The target is a GH25 family lysozyme from Priestia koreensis.

Target sequence: MGKIVDLSYYQGTIDFARASKEIDLAIIRVQYGAQTVDKRYKEYVEGCKKYNIPFGHYAYARYKTIGSAIQEARLFMERADSAAKFLVVDVEEMTLTRPSEIIPATQAFILACKQKGWKVGLYTGHSFYKEYNMGQIEADFLWIPRYSGSDRGIPHTNRPDMPCDLWQYTQAGRVAGISGNVDLNVLNGPLPLSWFTTKGQPIKTEQSSAPSNTTKTPGGRVMKLSDNQWKELATIYKTAYDKKILSSDEWVKKAQTKKMTVDEAIFLNTVLVGRTL

Starting minibinder: MKQEEFVKALENDEEFESDLEALRILLSYAILMGFDIEEFVALMFKIYHERLGISEEKFYKVANKKIEEILS

Predicted starting complex, target first:
Amino acid sequence: MGKIVDLSYYQGTIDFARASKEIDLAIIRVQYGAQTVDKRYKEYVEGCKKYNIPFGHYAYARYKTIGSAIQEARLFMERADSAAKFLVVDVEEMTLTRPSEIIPATQAFILACKQKGWKVGLYTGHSFYKEYNMGQIEADFLWIPRYSGSDRGIPHTNRPDMPCDLWQYTQAGRVAGISGNVDLNVLNGPLPLSWFTTKGQPIKTEQSSAPSNTTKTPGGRVMKLSDNQWKELATIYKTAYDKKILSSDEWVKKAQTKKMTVDEAIFLNTVLVGRTL
Amino acid sequence: MKQEEFVKALENDEEFESDLEALRILLSYAILMGFDIEEFVALMFKIYHERLGISEEKFYKVANKKIEEILS
Repeated sequence: MGKIVDLSYYQGTIDFARASKEIDLAIIRVQYGAQTVDKRYKEYVEGCKKYNIPFGHYAYARYKTIGSAIQEARLFMERADSAAKFLVVDVEEMTLTRPSEIIPATQAFILACKQKGWKVGLYTGHSFYKEYNMGQIEADFLWIPRYSGSDRGIPHTNRPDMPCDLWQYTQAGRVAGISGNVDLNVLNGPLPLSWFTTKGQPIKTEQSSAPSNTTKTPGGRVMKLSDNQWKELATIYKTAYDKKILSSDEWVKKAQTKKMTVDEAIFLNTVLVGRTL
Repeated sequence: MKQEEFVKALENDEEFESDLEALRILLSYAILMGFDIEEFVALMFKIYHERLGISEEKFYKVANKKIEEILS
């Protein structure tokens, strides 16, 4: 079973012949703010191409305003390798001159990338998400870190409290061919690995007749249920949340507002069955 | 963020490059957030006219085309 890793120059020299046997997907940092390019990202891109490892990119956000967020997004896209499958804005530090602008600035970054045809994720800290209400942000996927208390580089059950598509579960992982610690991730939402390993088509060519902002989301179409069916799902999810089977009430809210997709429901209901076995 | 706060943030943003490609990003945000689009476009015209010297006729033609593309 292959690993999903994220990499920056901190991983040093990588033996990709060995590492590729363990890696299904890499997420390679391109930049730290507007000014600092990751000094190894082109090396890692070359290694991934040579050994057929699909990859995406992330940018560590340092923008101070809405305007500088657009500038950082433009630089990120300029630097990104054309073979990358998706982009991520990594928002884990409050750098805004006015903290209340974190939401519109991050959303503008994402919109700038999406209007150029990129699939775009948001990475943000577990506590940062809650503190700054990052759940308002519309992105193609959500990537959240949450580690165990002693973080031994192994799988654990301390999952993120909110729905997310990727869970960074350790920063102390081990991968053959990489010296020292590696960030390791698992799928935690309805998107399959193949969504991350294939280049997204421009939004216009994917079912080009559909508006993109409210009726088309990653993971499929919104379910077409009766009002009574929606109420029944919301009640079931509320009960599961109250019993701590679900760690987030955001699933209840999605059912109550009739915004849950088919793929989300399949995944969530599978999780509920598994957690009650 | 409410519409008035967003517009004020842009007006005070020295890092904001008010080019026409950026206008599409702002219009996308306004549509996503459910702003009053007619009012928002008028406020963006003030910013873009002051910074670029763009005529009212040209600005509204560009803005309306971008809105149509976003909503299509």

Every structure and binding effect here is a computed estimate, presumably reasonable but never measured.

## Round 1: Positions 9 and 29

What does Ala9Lys/Tyr29Thr do to the starting binder, our first template?

Prediction: It scores far below the template, with no reliable binding pose. Tyr29, in binder helix 2, rests against the target's Pro104, Gln107 and Leu111, a surface threonine may be too short to cover. Lysine also adds bulk and charge in helix 1, where Ala9 grazes target Ile66 and Glu101.

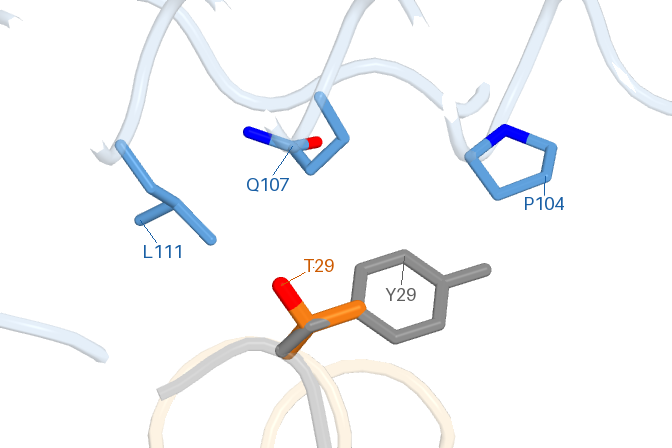
Tyr29Thr beside target Pro104, Gln107 and Leu111, with the old side chain gray, the new one orange and target residues blue. Only one of the repeated predictions is pictured each time, with dashes for its possible hydrogen bonds; the description keeps to bonds found in a majority of the models.

## Round 2: Positions 10 and 32

How does Leu10Glu/Leu32Ala fare?

Prediction: The variant falls far below the template and cannot be placed with confidence. Binder Leu10 ordinarily meets target Ile66, while Leu32 meets Gln107 and Glu138. Charging one leucine and shortening the other probably sacrifices useful packing.

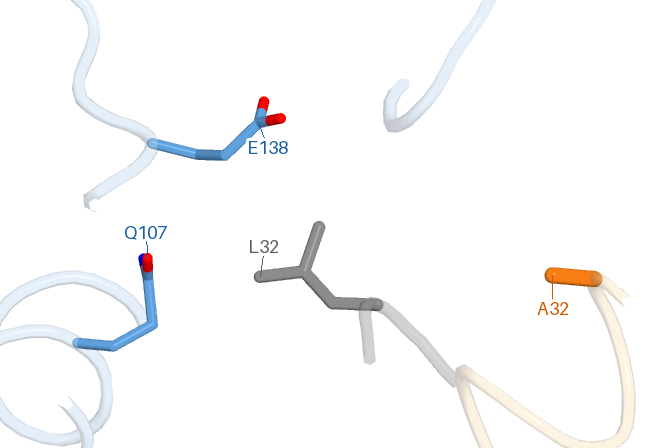
Leu32Ala with target Gln107 and Glu138.

## Round 3: Positions 15, 21 and 72

What happens with Glu15Lys/Glu21Pro/Ser72Asp?

Prediction: The score lands far below the template's. Binder Glu15, in a loop, contacts target Ser68 and makes a backbone hydrogen bond to Gln71; in the shifted pose, lysine only brushes Gln71. Proline cannot keep Glu21's salt bridge to target Lys116 and may distort helix 2. Position 72 has no lasting contact either way.

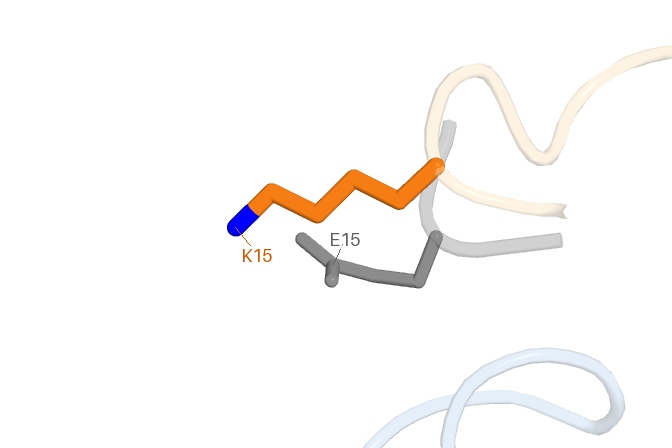
Glu15Lys, with no target residue near enough to draw.

## Round 4: Positions 13 and 19

Where does Asp13Glu/Asp19Glu come out?

Prediction: Far below the template, without a dependable pose. In the binder's loop, Asp13 hydrogen-bonds to target Thr65 and the Gly67 backbone, and Asp19 forms a salt bridge with Arg74. Both charges are preserved, so reach may matter at one or both sites.

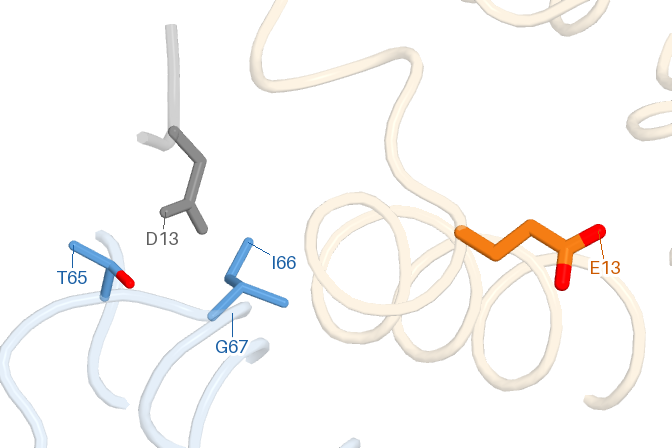
Asp13Glu near target Thr65, Ile66 and Gly67.

## Round 5: Positions 17, 25 and 32

What comes of Glu17Leu/Ile25Leu/Leu32Ile?

Prediction: It scores far below the template, and its placement is uncertain. Leucine removes the charge that pairs binder Glu17 with target Arg74. The other changes alter branching in helix 2, where Ile25 nestles among target Ile70, Ala108, Ala112 and Gln115. Either charge or shape could be responsible.

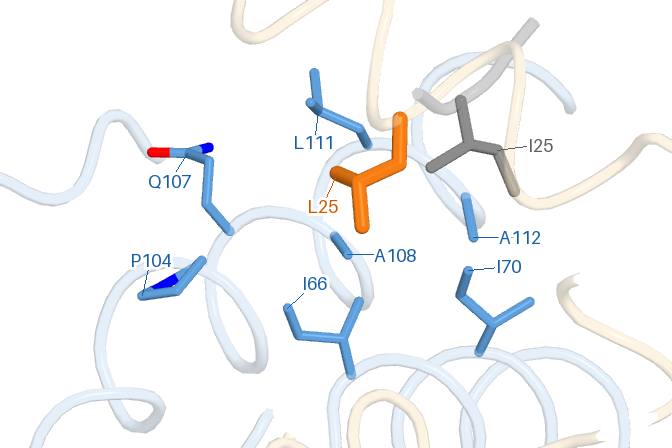
Ile25Leu among target residues including Ile70, Ala108 and Ala112.

## Round 6: Positions 9, 15 and 32

How does Ala9Lys/Glu15His/Leu32Thr compare?

Prediction: This combination sits far below the template, with no convincing pose. Lysine again replaces the small binder Ala9, histidine replaces the acid beside target Ser68, and threonine offers Gln107 and Glu138 less surface than Leu32. Their separate effects are unknown.

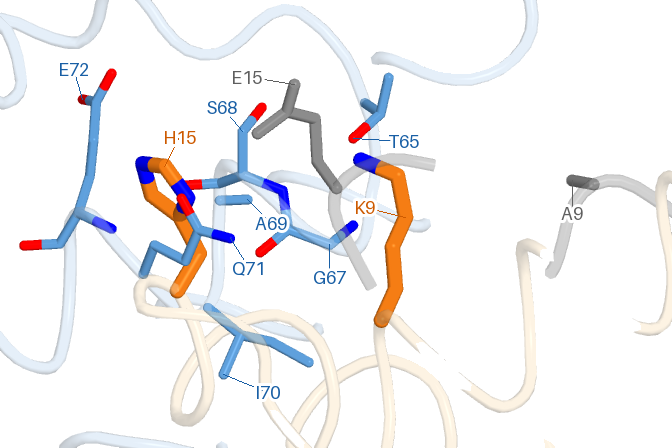
Glu15His and Ala9Lys near target Thr65, Gly67, Ser68 and Gln71.

## Round 7: Positions 9, 17 and 29

And Ala9Lys/Glu17Gln/Tyr29His?

Prediction: The result is far below the template, and no trustworthy complex emerges. Glutamine cannot reproduce binder Glu17's salt bridge with target Arg74, and histidine offers Pro104 and Leu111 a smaller, more polar ring. Ala9Lys is never tested alone, so its share remains unclear.

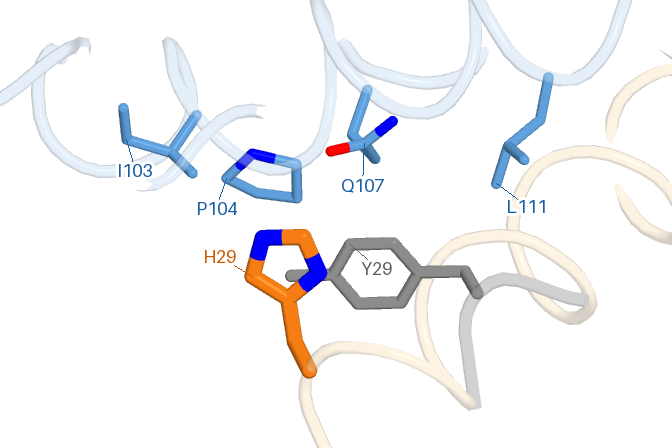
Tyr29His with target Ile103, Pro104, Gln107 and Leu111.

## Round 8: Positions 35 and 56

What is the effect of Phe35Trp/Glu56Lys?

Prediction: It scores above the template and takes its place. Neither binder position, 35 in a loop or 56 in helix 4, holds a consistent target contact before or after. The contacts leave this gain unexplained.

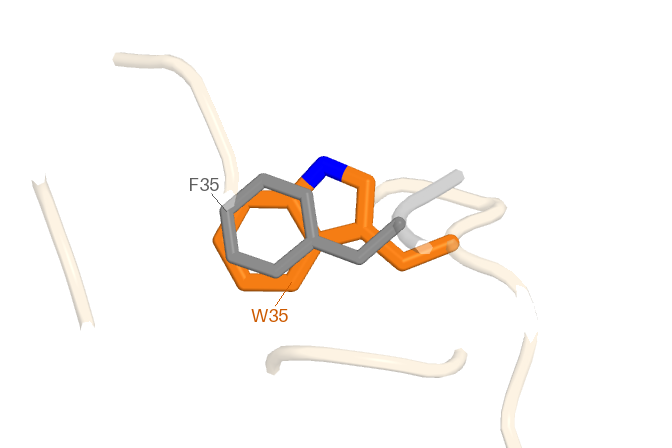
Phe35Trp, with no target residue within drawing range.

## Round 9: Positions 1, 24 and 29

How does Met1His/Arg24Ile/Tyr29Phe do?

Prediction: It drops far below the new template. The pose moves, and histidine gives up binder Met1's contacts with target Glu101 and Pro104. Ile24 still touches target Gln115 but lacks arginine's hydrogen bond, and binder Glu21 and Ile25 also lose contacts there. Phe29 keeps tyrosine's partners, so the other changes seem likelier causes.

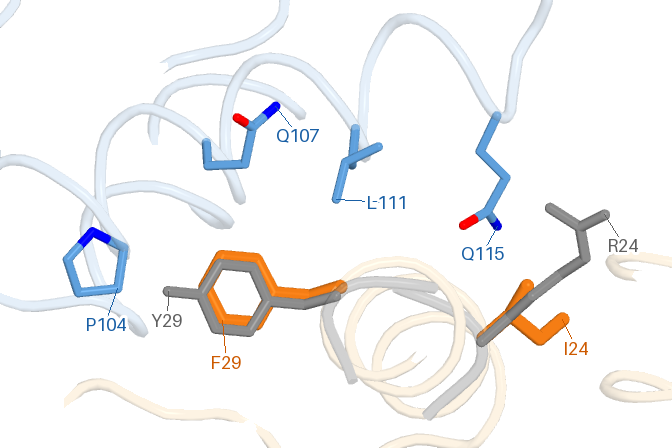
Tyr29Phe and Arg24Ile with target Pro104, Gln107, Leu111 and Gln115.

## Round 10: Positions 15, 24 and 36

What follows from Glu15Asp/Arg24Lys/Asp36Asn?

Prediction: Scoring above the template, this variant replaces it. The shorter binder Asp15 keeps the contacts with target Ser68 and Gln71 and adds Gly67, which binder Phe16 largely lets go. Lys24 only skims target Gln115, and position 36 stays clear of the interface.

As the pose adjusts, binder Glu21 gains a hydrogen bond to Gln115, while Ile25 trades packing against Gln115 for a backbone hydrogen bond and now reaches Leu111. These may compensate for Arg24's lost bond, though no single change can be credited.

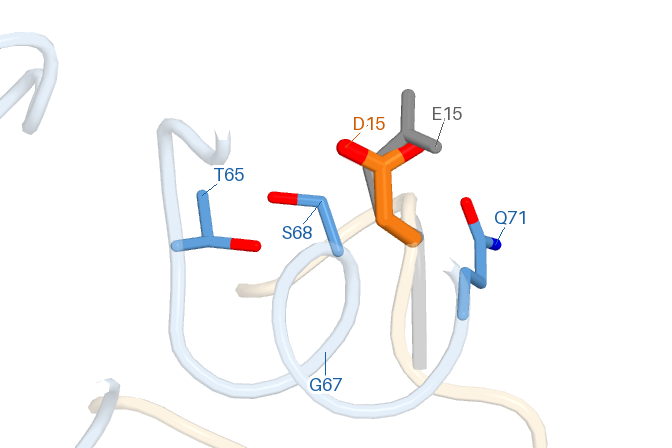
Glu15Asp beside target Thr65, Gly67, Ser68 and Gln71.

## Round 11: Positions 13, 19 and 28

Where does Asp13Asn/Asp19Val/Ser28Ala land?

Prediction: Far below the template, with its binding position unresolved. Asparagine alters the group that hydrogen-bonds to target Thr65 and Gly67, valine cannot pair with Arg74, and alanine trims binder Ser28 beside Leu111. Together with round 4, this suggests at least one aspartate is hard to replace.

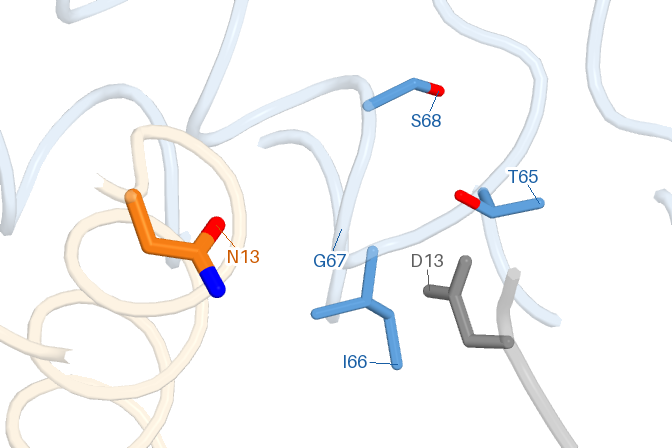
Asp13Asn near target Thr65, Ile66, Gly67 and Ser68.

## Round 12: Positions 16 and 66

What about Phe16Ser/Lys66Arg?

Prediction: The pair scores far below the template and yields no credible pose. Binder Phe16 merely grazes target Gly67, as Lys66 in helix 4 does Gln115. Such faint contacts do not explain the drop; perhaps the phenyl ring supports the binder's own loop.

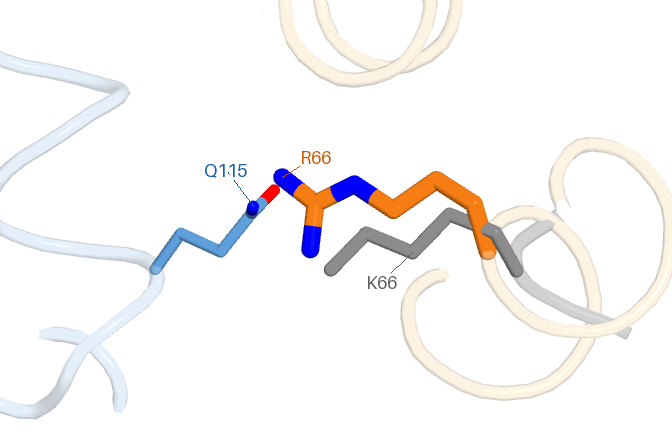
Lys66Arg next to target Gln115.

## Round 13: Positions 16, 70 and 71

How does Phe16Leu/Ile70Val/Leu71Ser turn out?

Prediction: It scores below the template. Leu16 brushes target Gly67 much as phenylalanine does. In binder helix 4, Ile70 leans on target Phe267, while Leu71 meets Val271 and Arg275 and makes a backbone hydrogen bond to Trp251. The smaller replacements lose all of this, which probably outweighs new loop contacts in the shifted pose.

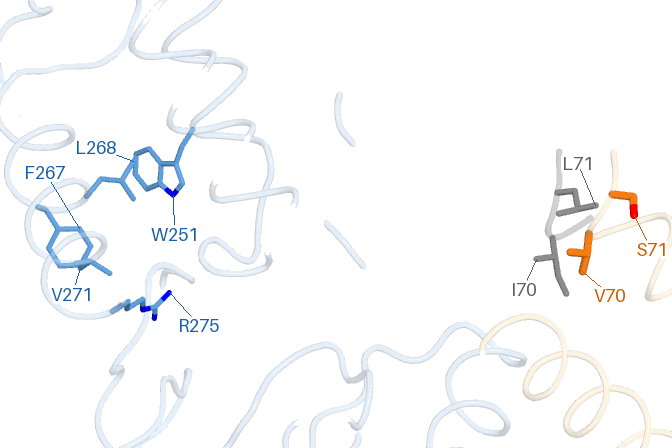
Leu71Ser and Ile70Val with target Trp251, Phe267, Val271 and Arg275.

## Round 14: Positions 6, 33 and 69

What does Phe6Val/Met33Phe/Glu69Asp bring?

Prediction: Its score is far below the template's. Binder Phe6, in helix 1, covers target Ile66 and Pro104, which valine hardly reaches. Phe33 newly meets target Gln107 and Glu138, and position 69 stays out of contact. The pose shifts and binder Glu21 loses its hydrogen bonds to Gln115, so the losses apparently outweigh the added packing.

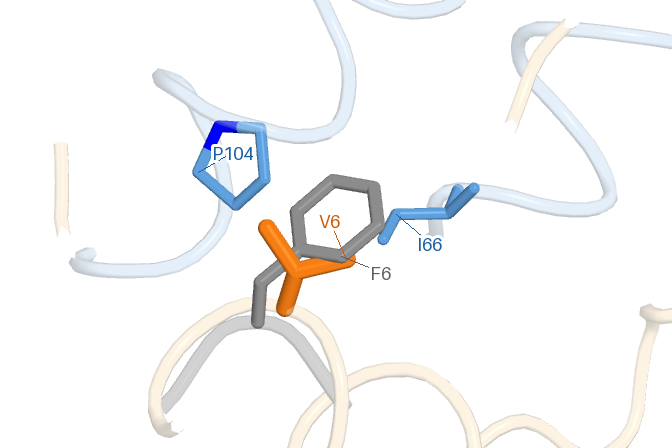
Phe6Val beside target Ile66 and Pro104.

## What the target wants

The best design comes from round 10 and carries Glu15Asp/Arg24Lys/Phe35Trp/Asp36Asn/Glu56Lys. It scores above the start, with a confidently predicted interface.

Final sequence: MKQEEFVKALENDEDFESDLEALKILLSYAILMGWNIEEFVALMFKIYHERLGISKEKFYKVANKKIEEILS

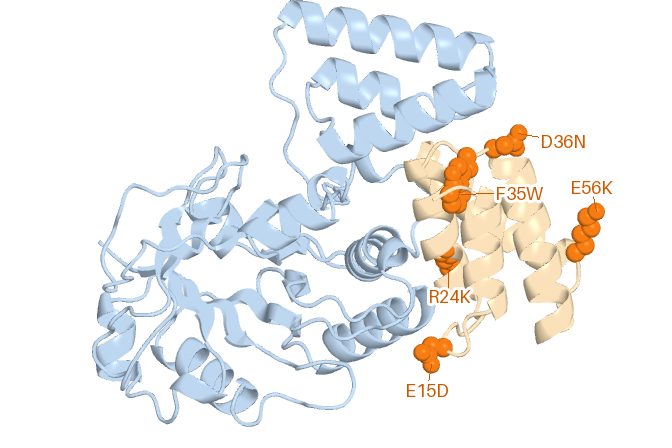
The final complex, with the target pale blue, the binder pale orange and side chains that differ from the start as orange spheres.

The predictions favor substantial nonpolar side chains at binder Met1, Phe6 and Leu10, over target Ile66 and Pro104. In helix 2 they favor Ile25 against Ile70, Leu111 and Ala112, a large ring at 29, and leucine at 32 beside Gln107 and Glu138. Binder Ile31, Ile70 and Leu71 add greasy contacts around target Phe267 and Val271.

They also favor an acidic binder loop: Asp13 at target Thr65, Asp15 at Gly67 and Ser68, and Glu17 and Asp19 at Arg74. Just beyond it, binder Glu21 pairs with Gln115 and Lys116.

The predictions argue against removing those charges, lengthening Asp13 and Asp19 together, or shrinking the nonpolar anchors and Phe16. Since every round combines changes, each single-position preference remains an inference.